# Mutations in an antibody Fv directed at a Bacteroidota nucleotidyltransferase

An arginine near the C-terminus of the target, at the end of a largely hydrophobic stretch of β-strand, was contacted by both chains of the starting antibody Fv. The target was a nucleotidyltransferase family protein from Bacteroidota, possibly a single domain of it. All structures and binding effects described here were inferred by computation, and none was observed experimentally.

Target sequence: MTKTEIVSIIADYLSKQPVEWVGVFGSFARNEMRLDSDIDVAVQFKEGAKVSLLDYVRYKQELEELLGKKVDLVSYKYLRPRLKSYIDEDLQIIFRKAA

Starting Fv: VH: EVQLVESGGGLIQPGGSLRLSCVVSGFTVSDYAMSWIRQAPGKGLEWVSVIYLSGDIYYADSVKGRFTISRDSSQNTLYLQMNSLRAEDTAVYYCARGFPGNTAWGQGTLVTVSS VL: DIQMTQSPSPLSASVGDRVTITCQASQDISTYLNWYQQKPGKAPKLLIHDASSLKAGVPSRFSGSGSGTDFTFTISSLQPEDIATYYCQQVRHDPDTFGGGTKVEIK

Predicted structure:
């Protein structure tokens, strides 16, 4: 499965959820994936979106099922500023929803 | 090393066409959101267009229907096809990488639209 | 379109001064705001995104704050190399509009 195919699957799935934008980062974004590497996905949820812990786990599990790979799904909104700066070095935005 | 190099600017009459190119290195053009941003002489920055990894494309209202953004991964190049040029399109045109912030920019290419 | 109003412009200050630039959006943009530095004859450089997130490699004397409609960019101790024009940009809604810019000069 190519990076383009993986990105398309992530976009198709997460565009149906209450997100403002979605990106990928880490070794996947840098094209440095090992066979056992997780796909690192950052999401920004819409202001006021009600995303429960169960929703979060479901998104992760459903993406893993579609991709056949482990997914590390992070909510960008809740990252500490230092971690945001770290992720931003590699961050590749898949899409932004229209307003 | 990340680099973006614009080319294709020049002097053109109103109603004319130009195609701008932005050759990128240090990354693959389709791996990032890519934007065109322009700056009229002595003026501020104006967003023009963006293409996302998904292929979704957006334009500023001032250029819709006249400008077309595209990319070619085999040449690692971002393009801006500019048709029906007007005097108010006179600017330095920058290509830039990223969203929500433009993390890397080219040096710009000057487009002058004058009769 | 979302209007972005920057002030002051221009701004003169001495080396070592605390410099504050404000940016006001015509409608709520949450934290979807960037700050750029542009030196004469050069392309803009991203300093801060998401209102307060400093880009890697940017000196810590630069900072940003705010949410909603009112945003502040601060240089804690102005250095000679900080002479530039500074722009805010909202990225909540198309088009991603920029402020008019603030030219910072040293007295």
């Amino acid at each position: 499965m190519t990076k383009t195919e993986i990105v398309s699957i992530i976009a198709d799935y997460l565009s149906k959820q209450p997100v403002e934008w979605v990106g990928v980062f880490g070794s996947f974004a840098r094209n440095e994936m090992r066979l056992d590497s997780d796909i690192d996905v950052a999401v920004q949820f819409k202001e006021g979106a009600k995303v429960s812990l169960l929703d979060y786990v479901r998104y992760k599990q459903e993406l893993e099922e579609l991709l056949g790979k482990k997914v590390d799904l992070v909510s960008y909104k809740y990252l500490r500023p230092r971690l945001k700066s770290y992720i931003d070095e590699d961050l590749q935005i898949i899409f932004r929803k229209a307003a | 090393e990340v680099q973006l190099v614009e080319s294709g600017g020049g002097l053109i009459q109103p109603g004319g066409s130009l195609r701008l190119s932005c050759v990128v290195s240090g990354f693959t053009v389709s791996d990032y959101a890519m934007s065109w941003i322009r700056q009229a002489p002595g003026k501020g920055l104006e967003w023009v267009s963006v293409i996302y990894l998904s292929g979704d494309i957006y334009y500023a209202d001032s250029v819709k229907g006249r400008f077309t953004i595209s990319r070619d991964s085999s040449q690692n190049t971002l393009y801006l096809q500019m048709n029906s040029l007007r005097a108010e399109d006179t600017a330095v045109y920058y290509c830039a990488r990223g969203f929500p912030g433009n993390t890397a920019w080219g040096q710009g290419t000057l487009v002058t639209v004058s009769s | 379109d979302i209007q972005m109003t920057q002030s002051p412009s221009p701004l003169s200050a001495s080396v070592g001064d605390r410099v504050t630039i404000t940016c006001q959006a015509s409608q709520d943009i949450s934290t979807y705001l960037n700050w750029y530095q542009q030196k004469p004859g050069k392309a803009p450089k991203l300093l801060i995104h998401d209102a307060s997130s400093l880009k890697a490699g940017v000196p810590s004397r630069f900072s940003g704050s705010g949410s909603g409609t009112d945003f502040t960019f601060t240089i804690s101790s102005l250095q000679p190399e900080d002479i530039a024009t500074y722009y805010c940009q909202q990225v909540r809604h198309d088009p991603d509009t920029f402020g008019g810019g603030t030219k910072v000069e040293i007295k």

Numbering runs sequentially along each chain. Binder residues are marked VH or VL, and unmarked residues belong to the target. Each mutant was built from, and compared with, the best design so far, called the template.

In the starting model, the arginine, Arg96, formed salt bridges with VL Asp94 and VL Asp96 and was flanked by VH Tyr52 and VH Phe99. CDR-H2 lay along the preceding strand, while CDR-L2 faced a helix bearing Lys84, Ser85 and Asp88.

## VH Y32K and VL D96T

The mutant carrying VH Y32K and VL D96T was predicted to bind far more weakly than the template. VH Tyr32 had rested against Gln92, and VL Asp96 had paired with Arg96, a salt bridge that neutral threonine cannot make. No reliable complex was obtained, and the effects of the two mutations could not be separated.

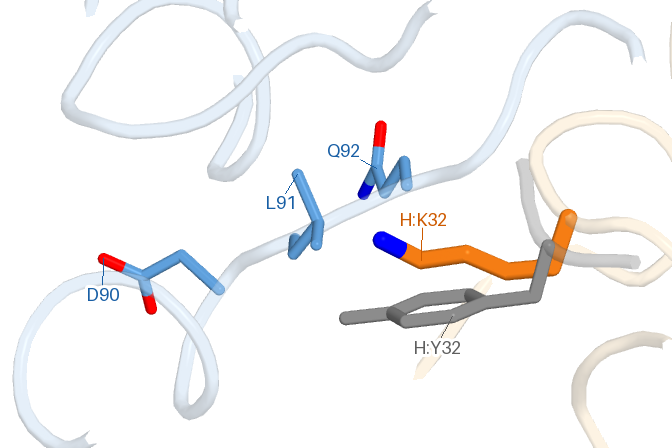
VH Y32K, with the mutant laid onto the template's pose, beside Asp90, Leu91 and Gln92; in the close-ups, old side chains are gray, new ones orange and target residues blue. Throughout, dashed lines are the polar contacts of just the one model drawn; the text counts only contacts that most of the models share.

## VH L53G

When VH L53G was introduced, predicted affinity fell sharply. The leucine had covered a patch formed by Val7, Gln92, Ile93 and Ile94, and the glycine mutant could not be placed on the target with confidence. Removing the side chain probably uncovered this mostly nonpolar surface and may also have loosened CDR-H2.

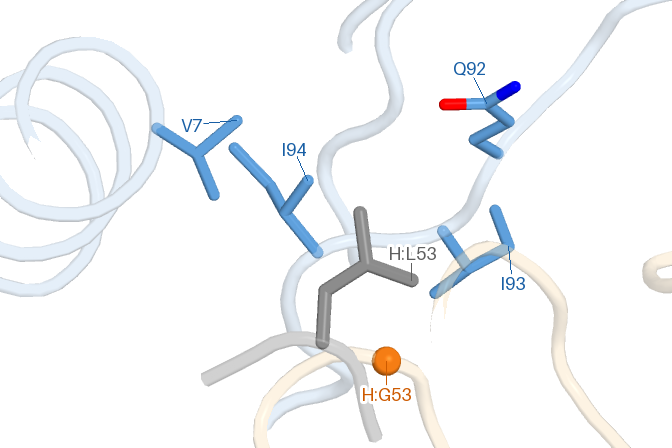
VH L53G near target Val7, Gln92, Ile93 and Ile94.

## VL V91I and VL D94Q

Together, VL V91I and VL D94Q greatly helped predicted binding. VL Ile91 kept the valine's backbone hydrogen bond to Arg96, while VL Gln94 lay against that arginine in place of the former salt bridge. Elsewhere, VH Asp31 reached Gln92, VH Tyr32 reached Leu91, and VH Arg97 bonded to the Glu89 backbone, although contacts with Asn31 and Phe95 were lost.

With VL Asp96 already countering the charge of Arg96, a second carboxylate may have been unnecessary, but neither mutation could be credited alone. This mutant became the template.

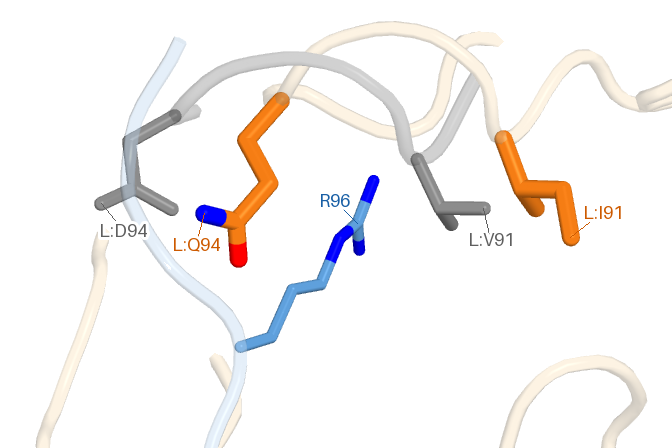
VL V91I and VL D94Q around target Arg96.

## VH R97N

VH R97N was predicted to be highly detrimental to binding. The shorter asparagine lost the hydrogen bond to the Glu89 backbone and found no lasting partner. VH Asp31, VH Tyr32 and VH Pro100 also lost contacts, with Gln92, Leu91 and Tyr76 respectively. An arginine at the base of CDR-H3 often supports the loop, so the penalty may have been partly structural.

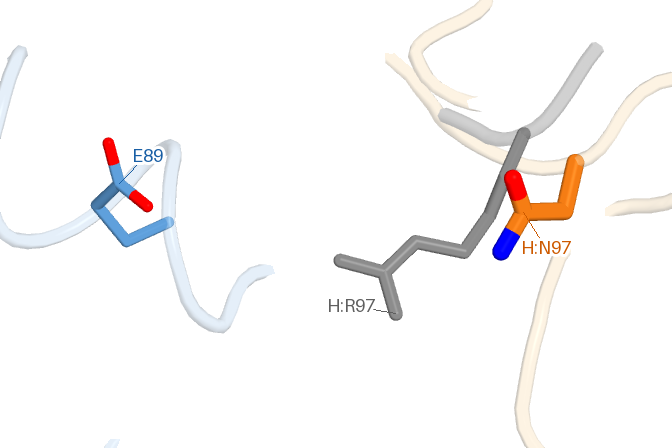
VH R97N near target Glu89.

## VH L53I and VL L54V

VH L53I and VL L54V were examined together, and modelled binding was diminished. VH Ile53 still met Gln92, Ile93 and Ile94, but lacked the leucine's contact with Val7 and its backbone hydrogen bond with Ile93. VL Val54 lost the backbone hydrogen bond to Ser85. Both new residues branch at the β-carbon, which may have suited these loops less well, though either could have been responsible.

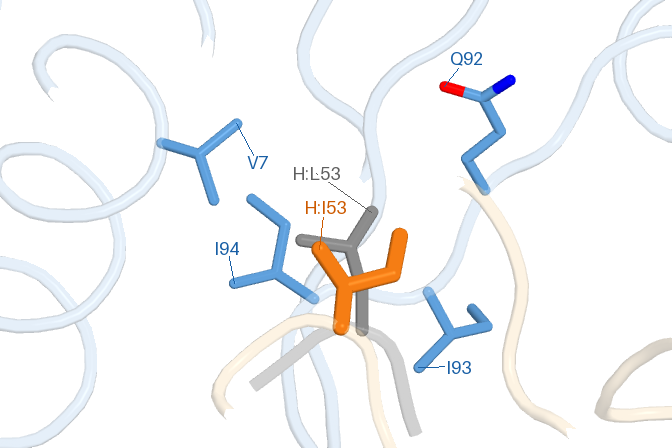
VH L53I near target Val7, Gln92, Ile93 and Ile94.

## VH A33L

The VH A33L mutant was expected to bind more weakly than the template. Leucine settled against Ile93, which alanine had only grazed, and contacts with Ile94, Phe95 and Arg96 appeared elsewhere. However, VH Tyr58 and VH Arg97 lost their hydrogen bonds to the target backbone, and VH Tyr32 left Leu91. The added bulk seemed to improve local packing at the expense of the surrounding fit.

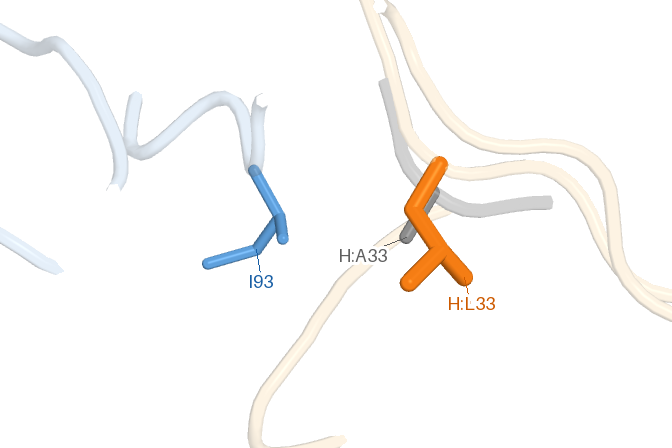
VH A33L beside target Ile93.

## VH Y52E

With VH Y52E in place, computed affinity dropped steeply. Tyrosine had lain against Ile93 and Arg96 and hydrogen-bonded to the latter. Glutamate formed a salt bridge with Arg96 but gave up the packing, and the hydrogen bonds from VH Leu53 and VH Tyr58 to the strand's backbone disappeared. A complementary charge was apparently a poor substitute for a well-fitted ring.

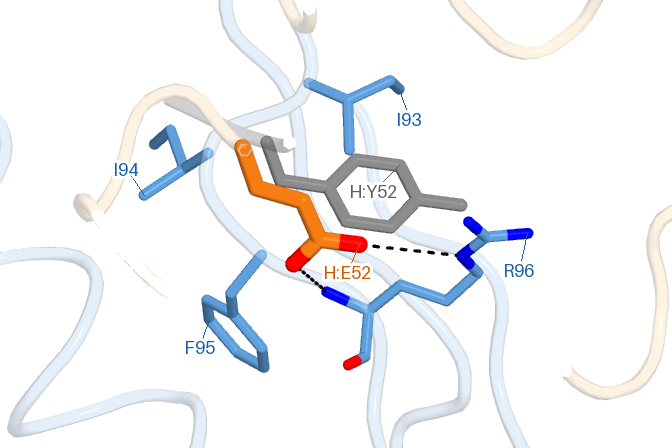
VH Y52E beside target Ile93, Ile94, Phe95 and Arg96.

## VL S53R

VL S53R helped predicted binding. Serine had touched only Pro81, whereas arginine extended along Lys84, hydrogen-bonded to Tyr76 and Ser85, and formed a salt bridge with Asp88. Its long chain and broad guanidinium group seemed well matched to this polar helical surface. VH Arg97 lost its bond to Glu89 here too, suggesting that this bond was not itself essential. The mutation was carried into the template.

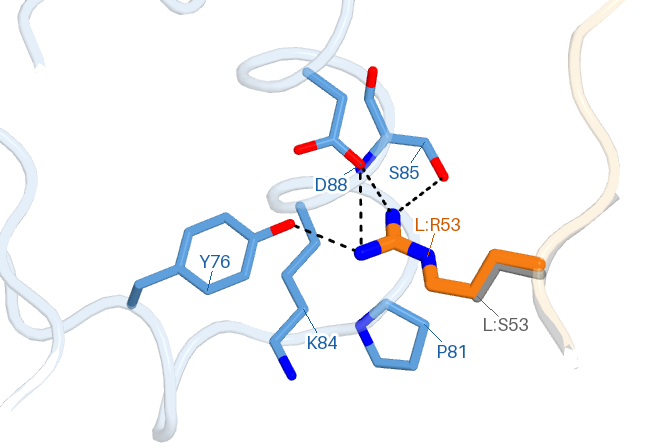
VL S53R, with the old binder laid onto the new pose, among target Tyr76, Pro81, Lys84, Ser85 and Asp88.

## VL H49R

The framework mutation VL H49R was predicted to be beneficial. In the template, histidine made only marginal contact with Asp88, while arginine lay against it and formed a salt bridge. VL Arg53 also gained contact with Pro81, and VL Tyr32 lost its hydrogen bond to Glu20. A closer fit to the helix may have accounted for the gain, and this mutant became the template.

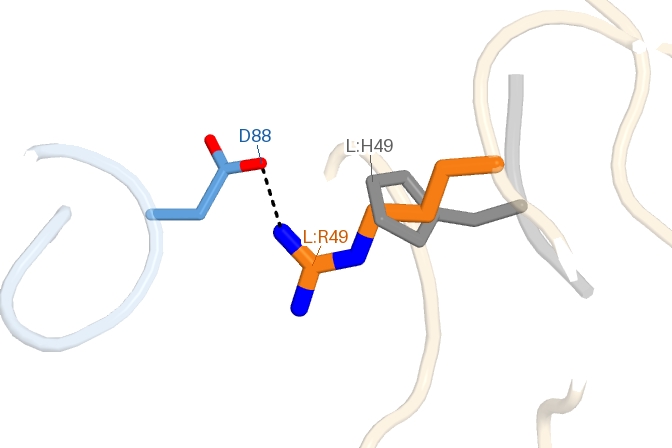
VL H49R beside target Asp88.

## VL R53K

When VL R53K was examined, modelled binding was greatly diminished. Lysine preserved the positive charge but merely brushed Pro81, losing the arginine's interactions with Tyr76, Lys84, Ser85 and Asp88. The position therefore appeared to depend on the reach and hydrogen-bonding geometry of the guanidinium group more than on charge alone.

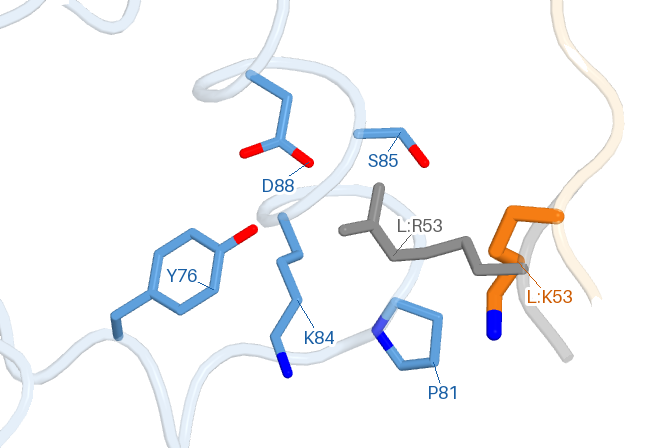
VL R53K among target Tyr76, Pro81, Lys84, Ser85 and Asp88.

## VL R92Y and VL Q94W

The mutant combining VL R92Y and VL Q94W was predicted to bind much more weakly than the template. VL Tyr92 exchanged salt bridges with Glu20 and Glu47 for packing against Glu47 and a backbone hydrogen bond to Arg96. VL Trp94 retained contact with Arg96 and reached Ala98 and Ala99. Meanwhile, VH Tyr52 lost its hydrogen bond to Arg96, and VL Asp50 came close to the like-charged Asp88. The new aromatic contacts apparently did not repay these polar penalties, although each mutation's share was unresolved.

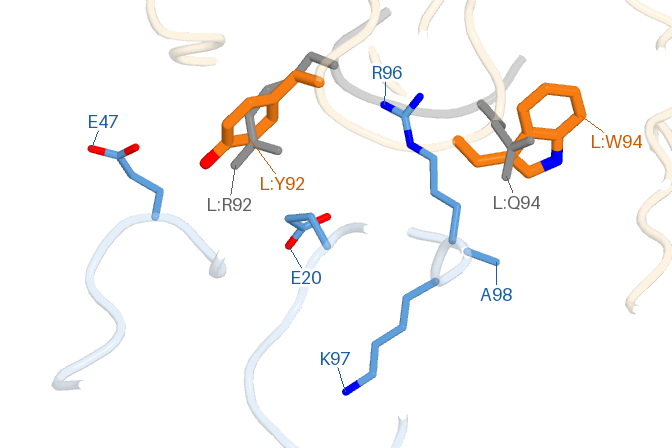
VL R92Y and VL Q94W near target Glu20, Glu47, Arg96, Lys97 and Ala98.

## VH Y52W

On introduction of VH Y52W, predicted affinity fell substantially. Tryptophan kept the contacts with Ile93, Phe95 and Arg96 and added Ile94, but lost the tyrosine's hydrogen bond to Arg96. As with glutamate, VH Leu53 and VH Tyr58 no longer bonded to the target backbone. Tyrosine's particular size and hydroxyl group probably held CDR-H2 in register with the strand.

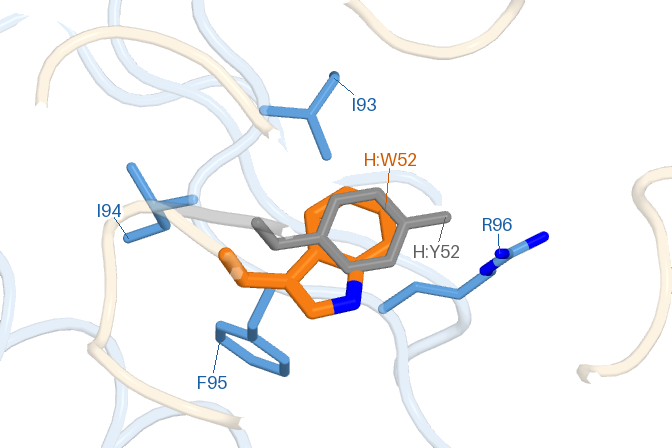
VH Y52W beside target Ile93, Ile94, Phe95 and Arg96.

## VH Y58V

VH Y58V hindered computed binding. Tyrosine had hydrogen-bonded to the Arg96 backbone and touched Ala98, whereas valine made no persistent contact. Because the rest of the interface was essentially unchanged, the loss was most plausibly local, valine being too short and lacking a hydroxyl group.

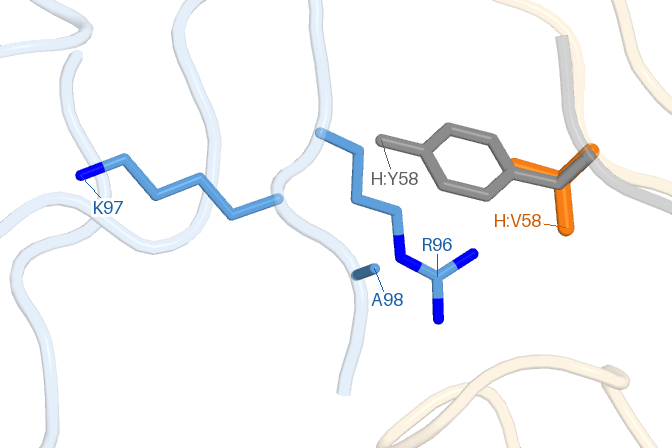
VH Y58V near target Arg96, Lys97 and Ala98.

## VH Y32P and VL R49N

Applied together, VH Y32P and VL R49N were predicted to benefit binding. VH Pro32 only skimmed Gln92, where tyrosine had packed, and VL Asn49 gave up the salt bridge and nearly all contact with Asp88. VH Asp31 and VH Pro100 moved against Gln92 and Asp88 respectively, while VH Tyr52 and VH Leu53 lost some packing.

These contacts did not readily explain the gain. Proline may have stiffened CDR-H1, but neither mutation was tested alone. Both entered the template, which thus improved without the salt bridge from VL position 49.

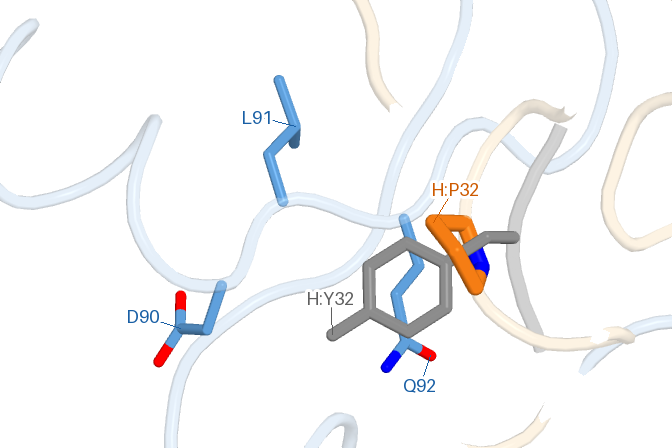
VH Y32P beside target Asp90, Leu91 and Gln92.

## VH Y52N and VL D50S

VH Y52N was examined with VL D50S, and expected binding was severely diminished. The pair removed the ring that lay against Ile93 and Arg96 and the carboxylate that paired with Lys84. No trustworthy pose emerged. The result was consistent with the other replacements of VH Tyr52, although it did not isolate the role of VL Asp50.

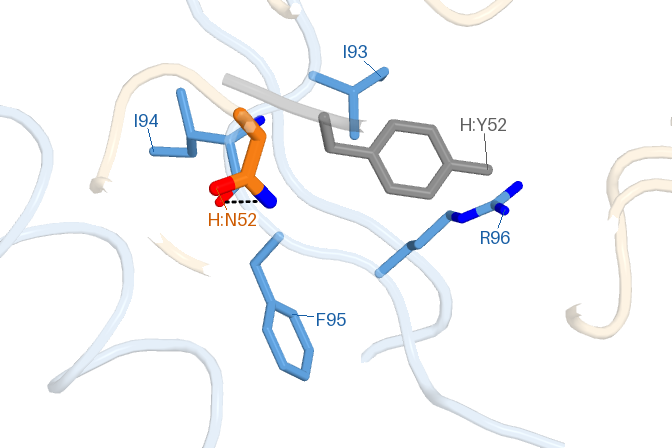
VH Y52N beside target Ile93, Ile94, Phe95 and Arg96.

## VL R92K and VL Q94E

The mutant with VL R92K and VL Q94E was predicted to bind far more weakly than the template. VL Arg92 had formed a salt bridge with Glu20, and VL Gln94 had rested against Arg96. Although the new charges nominally complemented both partners, the complex could not be modelled with confidence. Lysine may have paired less well with Glu20, or an acid may have been unwelcome at VL position 94, as the earlier gain on replacing aspartate would also allow.

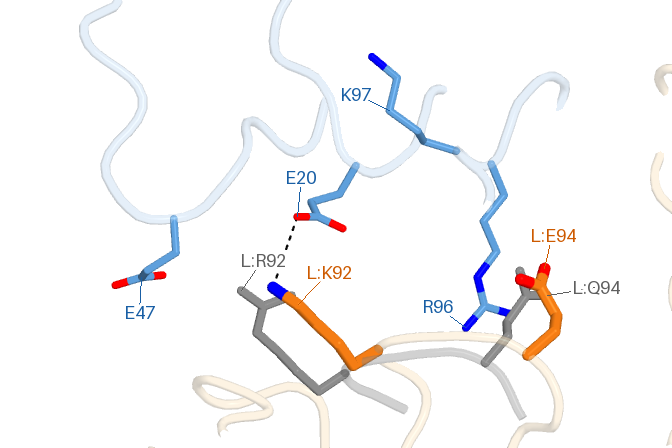
VL R92K and VL Q94E near target Glu20, Glu47, Arg96 and Lys97.

## The resulting design

The best design differed from the start by VH Y32P and by VL H49N, S53R, V91I and D94Q. It was predicted to bind far better than the starting Fv, with a confidently modelled interface.

Final Fv: VH: EVQLVESGGGLIQPGGSLRLSCVVSGFTVSDPAMSWIRQAPGKGLEWVSVIYLSGDIYYADSVKGRFTISRDSSQNTLYLQMNSLRAEDTAVYYCARGFPGNTAWGQGTLVTVSS VL: DIQMTQSPSPLSASVGDRVTITCQASQDISTYLNWYQQKPGKAPKLLINDASRLKAGVPSRFSGSGSGTDFTFTISSLQPEDIATYYCQQIRHQPDTFGGGTKVEIK

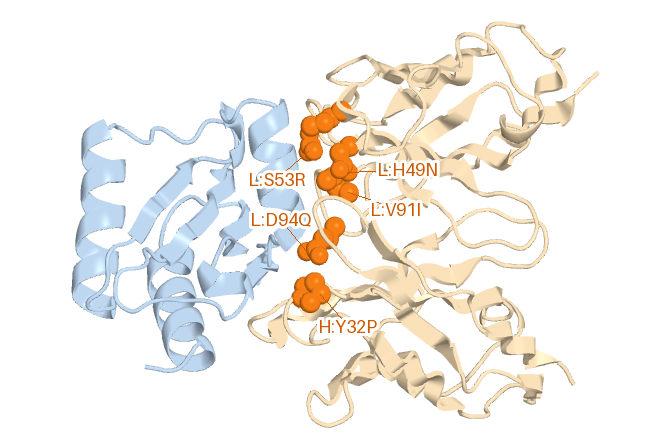
The whole final complex, with the target in pale blue, the binder in pale orange and side chains that differ from the start as orange spheres.

## What the predictions favored

Along the strand from Ile93 to Arg96, the predictions favored closely fitted side chains that preserved hydrogen bonds to the target backbone: tyrosine at VH 52 and VH 58, leucine at VH 53 against Val7 and Ile94, and alanine over leucine at VH 33. Arg96 was best accommodated by VH Tyr52 and VH Phe99, an aspartate at VL 96 and a neutral glutamine at VL 94, the last introduced only together with VL Ile91.

On the helix, arginine was preferred at VL 53, where it spanned Pro81, Lys84, Ser85 and Asp88, whereas VL 49 did not need a positive charge once VH Pro32 was present. Arginine was also favored at VH 97, perhaps for loop support. The salt bridges from VL Arg92 to Glu20 and from VL Asp50 to Lys84 appeared worth keeping, though the evidence came only from paired mutations.

The predictions argued against shortening these anchoring side chains, adding bulk beside the strand, treating lysine as equivalent to arginine, and trading a well-seated tyrosine for a salt bridge.